The target is a bacterial VapC family toxin, the toxic half of a type II toxin-antitoxin pair. The nanobody's site on it spans a helical stretch around Leu11 to Glu18, a loop from Arg53 to Leu59, and a helix carrying Lys62, Ala63, Glu66, Met67 and Lys70. All structures and binding effects here are inferred by computation, and none has been observed experimentally.

Target sequence: MNILLDTHIILWSAAEEERISKRAIIEIESPANTLWYSPVSVWEILVLAEKGRIQIGPLHEKAVREMFKKLPLKEAALNTEVAVQSRLIDLPHQDPADRFLAATAVVYGFTMLTADKRILEARSFSTMPAVD

Starting nanobody: QVQLQESGGGLVQAGGSLRLSCKASGITSKKFVMTWYRQAPGKERELVALILAFGVTHTVDSVKGRFTISRDNVQNTVYLEMNNLKPEDTAVYYCNAQSMLGPENYWGQGTQVTVSS

Computed backbone of the complex, before any changes:
């Protein structure tokens, strides 16, 4: 299975894995699964660090690059189809990052791992809960 | 109860070495951004080195190549190896633990490092 991690799940995997359910950890650690991230999550983490909402030290770019180097995640490249789908996808809220992540899952045929109940309730693409 | 306990400070001649220790209790230090700060008399507290929850380190330019931060997860302890010490390194050194994702922020009491010429 190809699993796209949302931004908060990436952060939890790096620093607070106890927030992720045992069931989701089994899927994350399964050798049958491939884990993916979007460059939009890289951008989101940098924005959060700039705003002081997460603490990753004074060299934000270095910290983020090293975090993704250490995590067993493959990059799902941002492309035209993802950008188009981000405007078309049926989601209940307008957060651009969530729309780009959901659109990435649609275009690549990935299952999105998330704790966001509103994304989990969407019927337009495959999702998996990160929390019980 | 969270406690950060620094040790390993003292008086050393220029060119010498010291290893500072920060023993954490009440938290798991690998889940925190662990930072060494220092404060010289009459100056503001400044960052020296840090180690992130995922193990990436940063050391400021003034001590790069001379100081190394590391963590022992078994002992729940963070170290600052200080080599080729200079009189300008004289300060009180503080250990800080800051949650990456939450509000928790803890300080130790500090340990004095004095480098004589």
């Amino acid at each position: 299975m190809n699993i796209l991690l949302d931004t908060h799940i990436i952060l939890w995997s790096a620093a607070e894995e106890e927030r992720i359910s045992k069931r989701a950890i089994i899927e994350i650690e399964s050798p049958a699964n491939t884990l993916w991230y979007s460059p939009v999550s890289v951008w989101e983490i940098l924005v959060l660090a700039e705003k002081g909402r997460i603490q990753i030290g004074p060299l934000h770019e270095k910290a983020v690059r090293e975090m993704f180097k250490k995590l067993p995640l493959k990059e799902a490249a941002l492309n035209t189809e993802v950008a188009v789908q981000s405007r078309l996808i049926d989601l209940p809220h307008q957060d651009p990052a969530d729309r780009f992540l959901a659109a990435t899952a649609v275009v690549y045929g990935f299952t999105m791992l998330t704790a966001d109940k509103r994304i989990l309730e969407a019927r337009s693409f495959s999702t998996m809960p990160a929390v019980d | 109860q969270v406690q950060l306990q620094e040790s390993g400070g003292g008086l050393v001649q220029a060119g010498g070495s010291l290893r500072l220790s920060c023993k954490a209790s009440g938290i798991t230090s690998k889940k925190f951004v662990m930072t060494w700060y220092r404060q010289a008399p009459g100056k503001e507290r400044e960052l020296v080195a840090l180690i992130l929850a995922f193990g990436v380190t940063h050391t400021v330019d003034s001590v790069k190549g001379r100081f190394t931060i590391s963590r022992d997860n078994v002992q729940n302890t963070v170290y600052l190896e200080m080599n080729n010490l200079k009189p300008e390194d004289t300060a009180v050194y503080y250990c800080n633990a800051q949650s990456m994702l939450g509000p928790e922020n803890y300080w130790g009491q500090g340990t004095q490092v004095t480098v004589s010429s």

Numbering runs sequentially along each chain, with no antibody scheme. At the start, the nanobody's CDR2 lies against the target's loop and the Ala63 helix, CDR3 reaches between the loop and the Leu11 region, and Lys31 of CDR1 forms a salt bridge with the target's Glu18. Each trial makes one substitution in the working design, meaning the best so far, and is compared with it.

The first trial changes Phe54 to Trp in CDR2 and is predicted to improve binding. Phenylalanine rests against the target's Ala63 and Met67. Tryptophan keeps these, extends to the target's Ala14, Ile56 and Glu66, and hydrogen-bonds to the backbone of Ala63. The larger ring probably covers this mostly nonpolar patch more fully, and indole has an NH donor that phenylalanine lacks. Trp54 enters the working design.

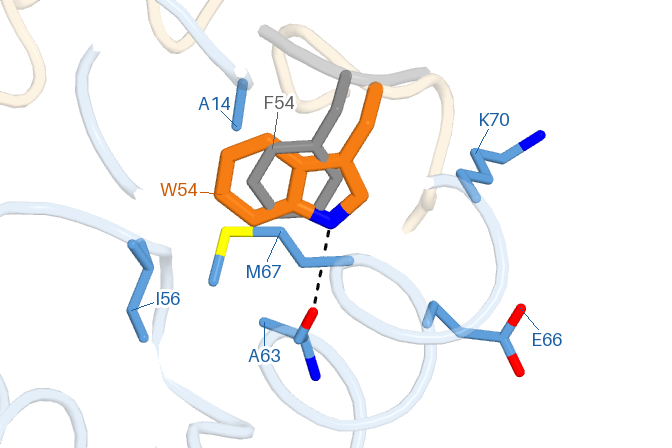
Phe54 to Trp, with the old side chain in gray, the new one in orange, and target residues including Ala14, Ile56, Ala63 and Met67 in blue. In every panel, a dashed line is a polar contact in that particular model; the text follows the consensus of the predictions, so the two can differ.

Changing Ser99 to Gly in CDR3 leaves predicted binding about the same. Serine only grazes the target's Glu16 and Gln55, and glycine retains just the faint contact with Gln55. There seems to be little for a side chain to contribute here, and Ser99 stays.

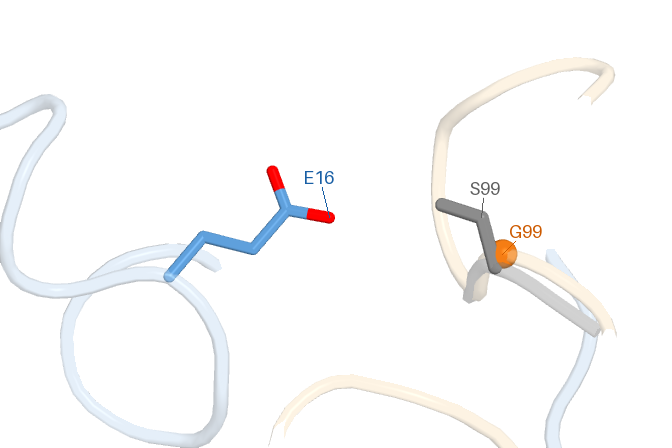
Ser99 to Gly, shown with the target's Glu16.

In CDR1, Val33 to Ala is predicted to impair binding. Valine sits against the target's Gln55, which the shorter alanine hardly reaches. Other contacts shift too: the nanobody's Met100 trades side-chain contact with the target's Ile56 for Gln55, and its Leu50 settles against the target's Pro58. These gains apparently do not make up for the lost packing, so valine is kept.

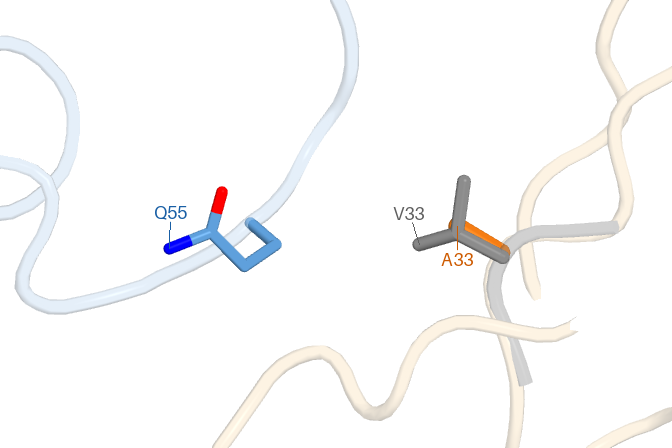
Val33 to Ala, beside the target's Gln55.

The next trial, Leu101 to Arg in CDR3, is also predicted to impair binding. Leucine nestles against the target's Leu11, Glu16 and Ile54. Arginine holds on to Ile54 and forms a salt bridge with Glu16, but it gives up Leu11 and brings its positive charge close to the target's Arg19. The nanobody's Val33 also loses its contact with Gln55. Repulsion and lost hydrophobic contact plausibly outweigh the new ion pair, and Leu101 remains.

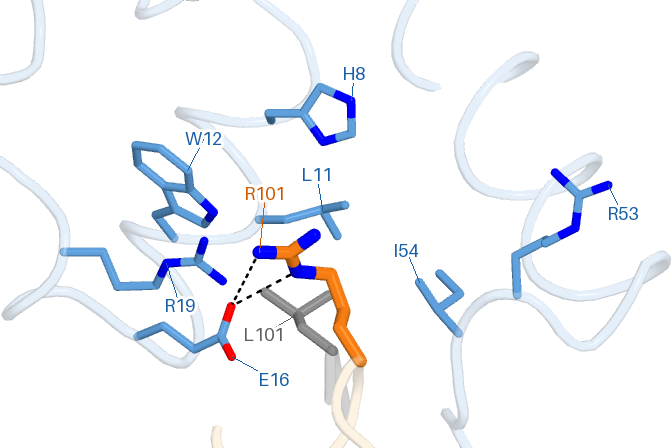
Leu101 to Arg, among target residues including Leu11, Glu16, Arg19 and Ile54.

With Val56 to Ser in CDR2, binding is predicted to improve. In the working design, valine lies against the target's Lys62 and Glu66, charged neighbours with which its side chain cannot hydrogen-bond. Serine stays against Glu66 and hydrogen-bonds to it. A small hydroxyl group seems a better match for this polar face of the helix, and Ser56 is carried forward alongside Trp54.

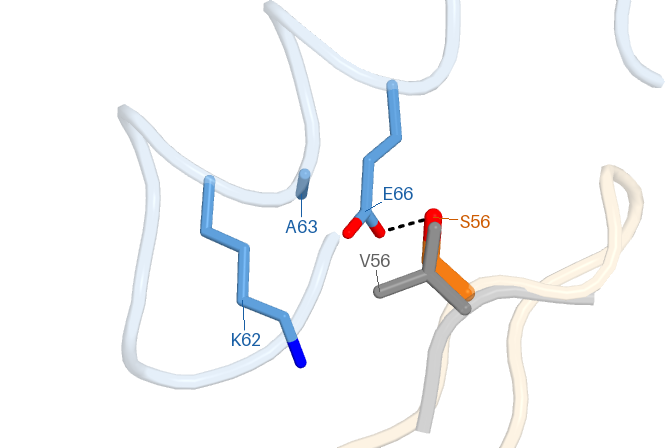
Val56 to Ser, next to the target's Lys62, Ala63 and Glu66.

Back in CDR3, Leu101 to Phe makes little difference to predicted binding. The ring preserves leucine's contacts with the target's Leu11, Glu16 and Ile54 and adds Trp12 and Ala15. The contacts alone do not explain why this brings no gain. Taken with the arginine result, it suggests that nonpolar character matters more here than exact shape. The working design keeps leucine.

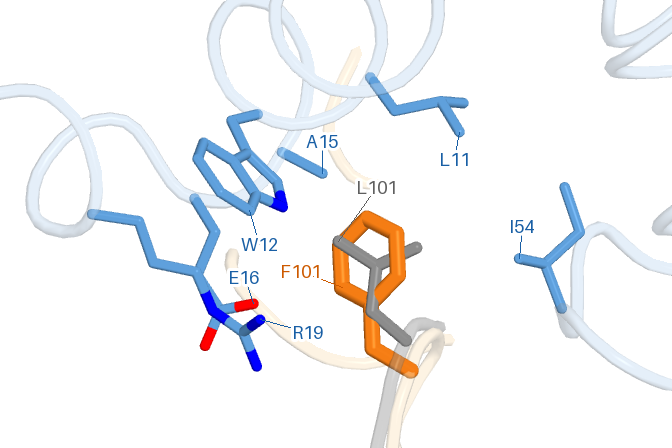
Leu101 to Phe, with the target's Leu11, Trp12, Ala15, Glu16 and Ile54 nearby.

Substituting Leu52 to Tyr in CDR2 is predicted to impair binding severely. Both side chains touch the target's Ile56 and Ala63, and tyrosine even adds a hydrogen bond to the Ile56 backbone. However, the nanobody's Trp54 loses its own contact with Ile56 and its hydrogen bond to Ala63, picking up the target's Lys70 instead. The nanobody's Val33 comes away from Gln55, while its framework Leu47 gains contact with the target's Pro58. The bulky ring likely crowds Trp54 out of place, so Leu52 is retained.

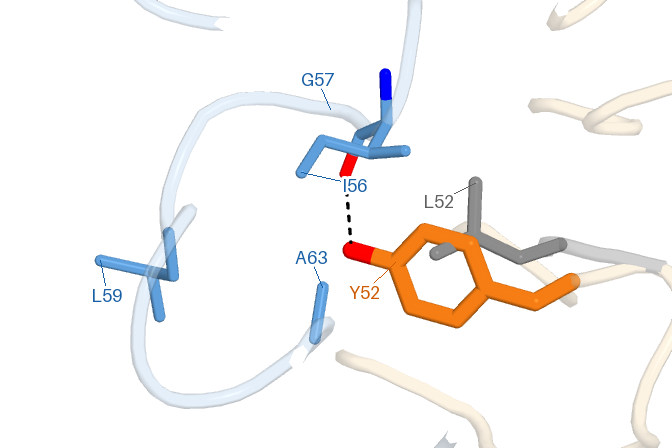
Leu52 to Tyr, shown with the target's Ile56, Gly57, Leu59 and Ala63.

For Thr57 to Gln, also in CDR2, the prediction is essentially no change in binding. Either residue hydrogen-bonds to the target's Lys62 through its own backbone, which would explain why the choice of side chain matters so little. Thr57 stays.

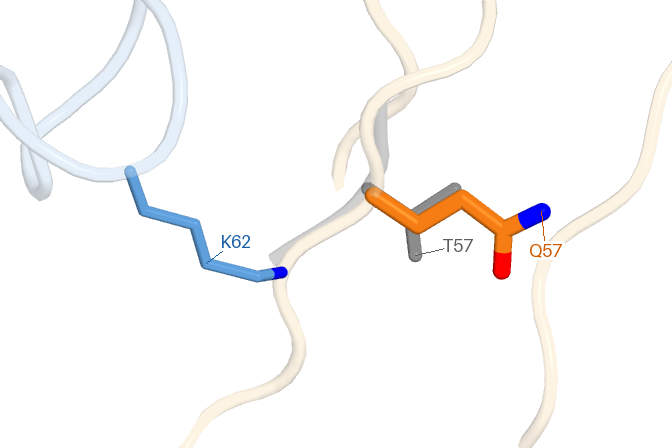
Thr57 to Gln, near the target's Lys62.

One position earlier, Ser56 to Pro is predicted to impair binding by a wide margin. Proline still touches the target's Glu66 but cannot hydrogen-bond to it. The nanobody's Thr57 also loses its backbone bond to Lys62, and Trp54 loses contact with the target's Ala14. Proline's rigid ring may distort this part of CDR2, spreading the cost to its neighbours. Serine is kept.

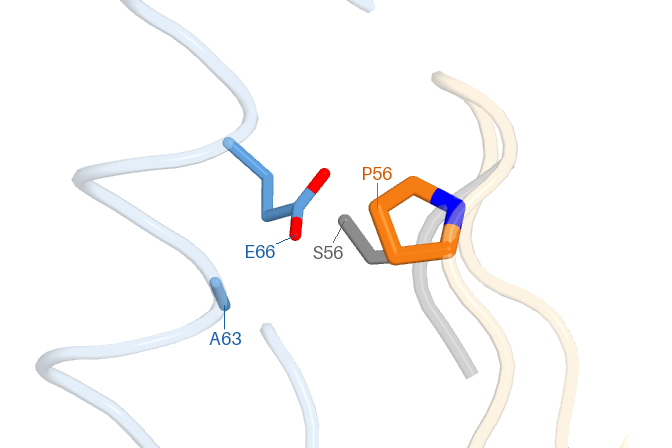
Ser56 to Pro, facing the target's Ala63 and Glu66.

Ser99 to Thr in CDR3 is predicted to have no appreciable effect on binding. Like serine, threonine merely brushes the target's Glu16 and Gln55. Elsewhere, the nanobody's Leu50 gains contact with the target's Gly57 and its Met100 loses Ala15. As with glycine, the position looks peripheral, and the working design is unchanged.

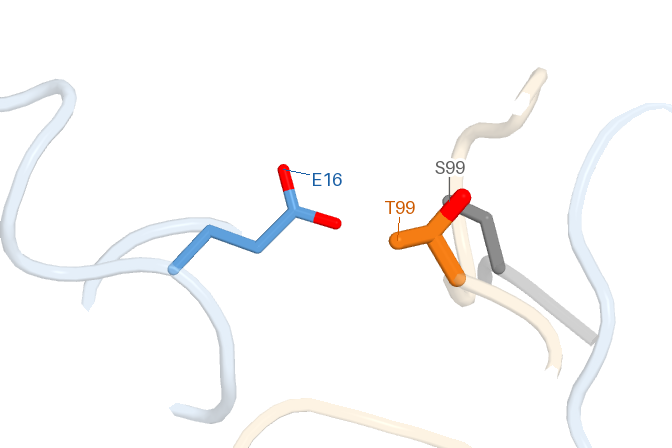
Ser99 to Thr, close to the target's Glu16.

A trial of Ser56 to Arg in CDR2 is predicted to impair binding sharply. In place of serine's hydrogen bond, arginine forms a salt bridge with the target's Glu66, and it also presses against Lys62 and Ala63. Meanwhile, the nanobody's Thr57 loses its backbone bond to Lys62, Leu52 loses Ala63, and Met100 loses Leu11. Fitting in the long side chain probably unseats the surrounding interface. Proline costs the same Thr57 bond, which hints that position 56 must leave the adjoining backbone undisturbed. Ser56 remains.

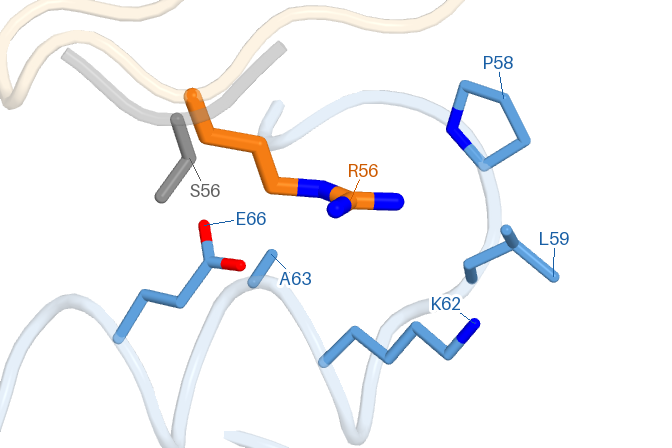
Ser56 to Arg, among the target's Pro58, Leu59, Lys62, Ala63 and Glu66.

At the base of CDR2, Leu50 to Arg is predicted to impair binding greatly. Leucine makes only glancing contact with the target's Gly57 and Pro58. The arginine variant cannot be placed reliably on the target, so its contacts are unknown and any explanation is tentative. A long, charged side chain may be hard to accommodate beside this uncharged stretch of loop. Leucine stays.

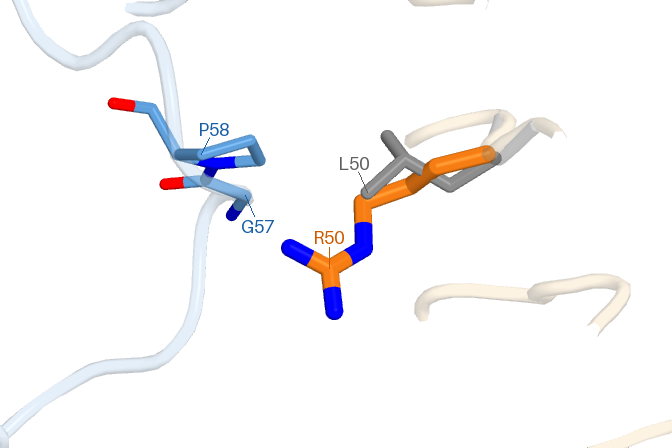
Leu50 to Arg, with the variant overlaid on the earlier design's pose near the target's Gly57 and Pro58.

Returning to CDR1, Val33 to Thr is predicted to impair binding. Threonine has nearly the shape of valine, yet the close contact with the target's Gln55 dwindles to a light touch. Since both shortening the side chain and making it polar are unfavourable, this spot appears to need valine's nonpolar bulk. Val33 is retained.

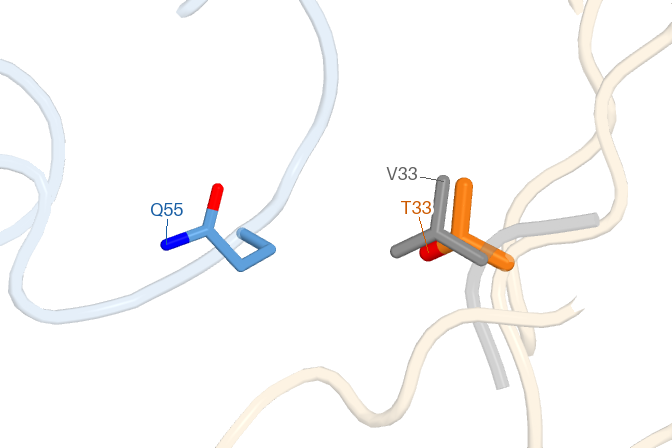
Val33 to Thr, against the target's Gln55.

Trp54 to Phe restores the original CDR2 residue, now with Ser56 present, and is predicted to impair binding heavily. Phenylalanine keeps the target's Ala63 and Met67 and gains contact and a backbone hydrogen bond with Lys70. It gives up the target's Ala14, Ile56 and Glu66 and the bond to Ala63, and the nanobody's Met100 loses Leu11. This supports the reading that the indole ring anchors CDR2, and Trp54 stays.

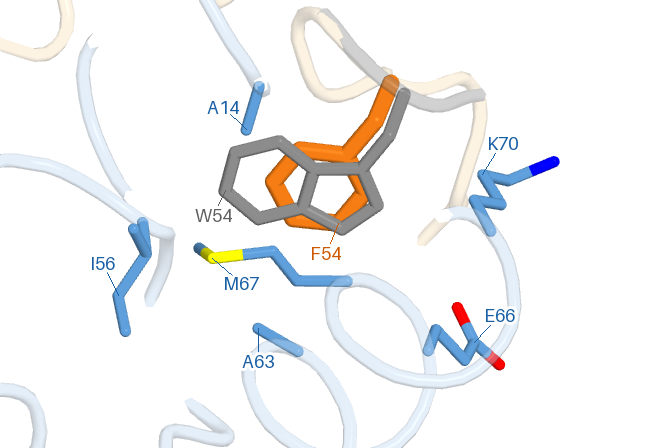
Trp54 to Phe, surrounded by the target's Ala14, Ile56, Ala63, Glu66, Met67 and Lys70.

Changing His58 to Gln in CDR2 is predicted to improve binding. Histidine leans on the target's Pro58 and Leu59. Glutamine lies along the target's Gly57 and Leu59 and hydrogen-bonds to the backbone of Ile56 and Leu59. Its flexible amide can both donate and accept hydrogen bonds, which likely suits the exposed backbone of this loop. Gln58 joins the working design.

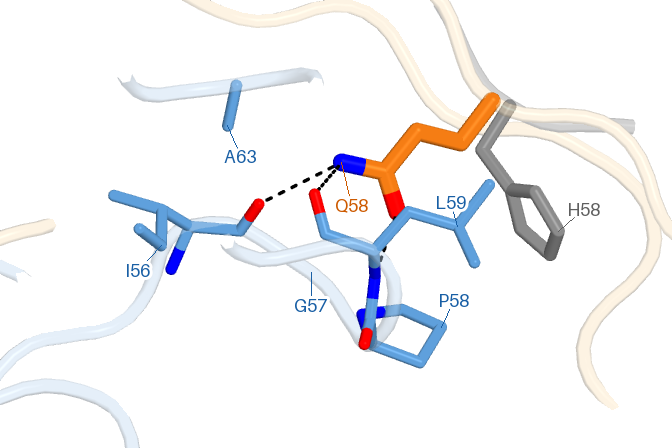
His58 to Gln, alongside the target's Ile56, Gly57, Pro58 and Leu59.

The best design overall combines Phe54 to Trp, Val56 to Ser and His58 to Gln. It is predicted to bind far better than the starting nanobody, and its interface is modelled with confidence.

Final nanobody: QVQLQESGGGLVQAGGSLRLSCKASGITSKKFVMTWYRQAPGKERELVALILAWGSTQTVDSVKGRFTISRDNVQNTVYLEMNNLKPEDTAVYYCNAQSMLGPENYWGQGTQVTVSS

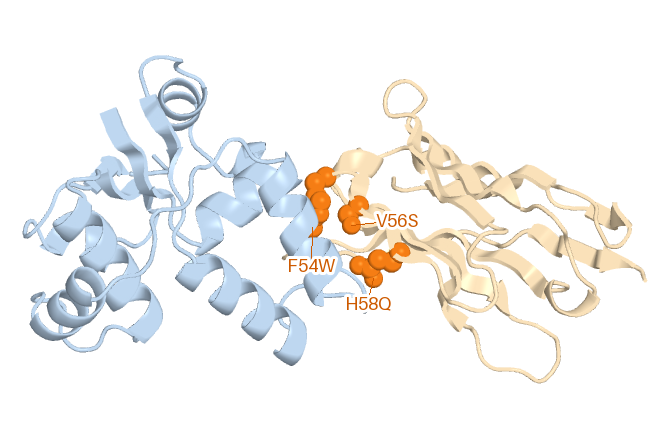
The whole final complex, with the target in pale blue, the nanobody in pale orange and the side chains that differ from the start as orange spheres.

For this target, the predictions favor a CDR2 with tryptophan at 54, covering the patch around the target's Ala63 and Met67, and a modestly sized leucine at 52 beside it. They favor a small hydrogen-bonding residue at 56 for the target's Glu66, and glutamine at 58 for the loop backbone. Elsewhere the nanobody does best with valine at 33 and a nonpolar residue at 101, either leucine or phenylalanine. Its Lys31, Gln98 and Met100 also contribute contacts, including a backbone-to-backbone hydrogen bond from Met100 to the target's Gln55, but none was varied. Positions 57 and 99 tolerate the substitutions tried.

The predictions argue against arginine at nanobody positions 50, 56 and 101, proline at 56, tyrosine at 52, the smaller phenylalanine ring at 54, and alanine or threonine at 33. On this surface, they favor a new hydrogen bond or salt bridge only when the neighbouring residues can keep their hold on the target.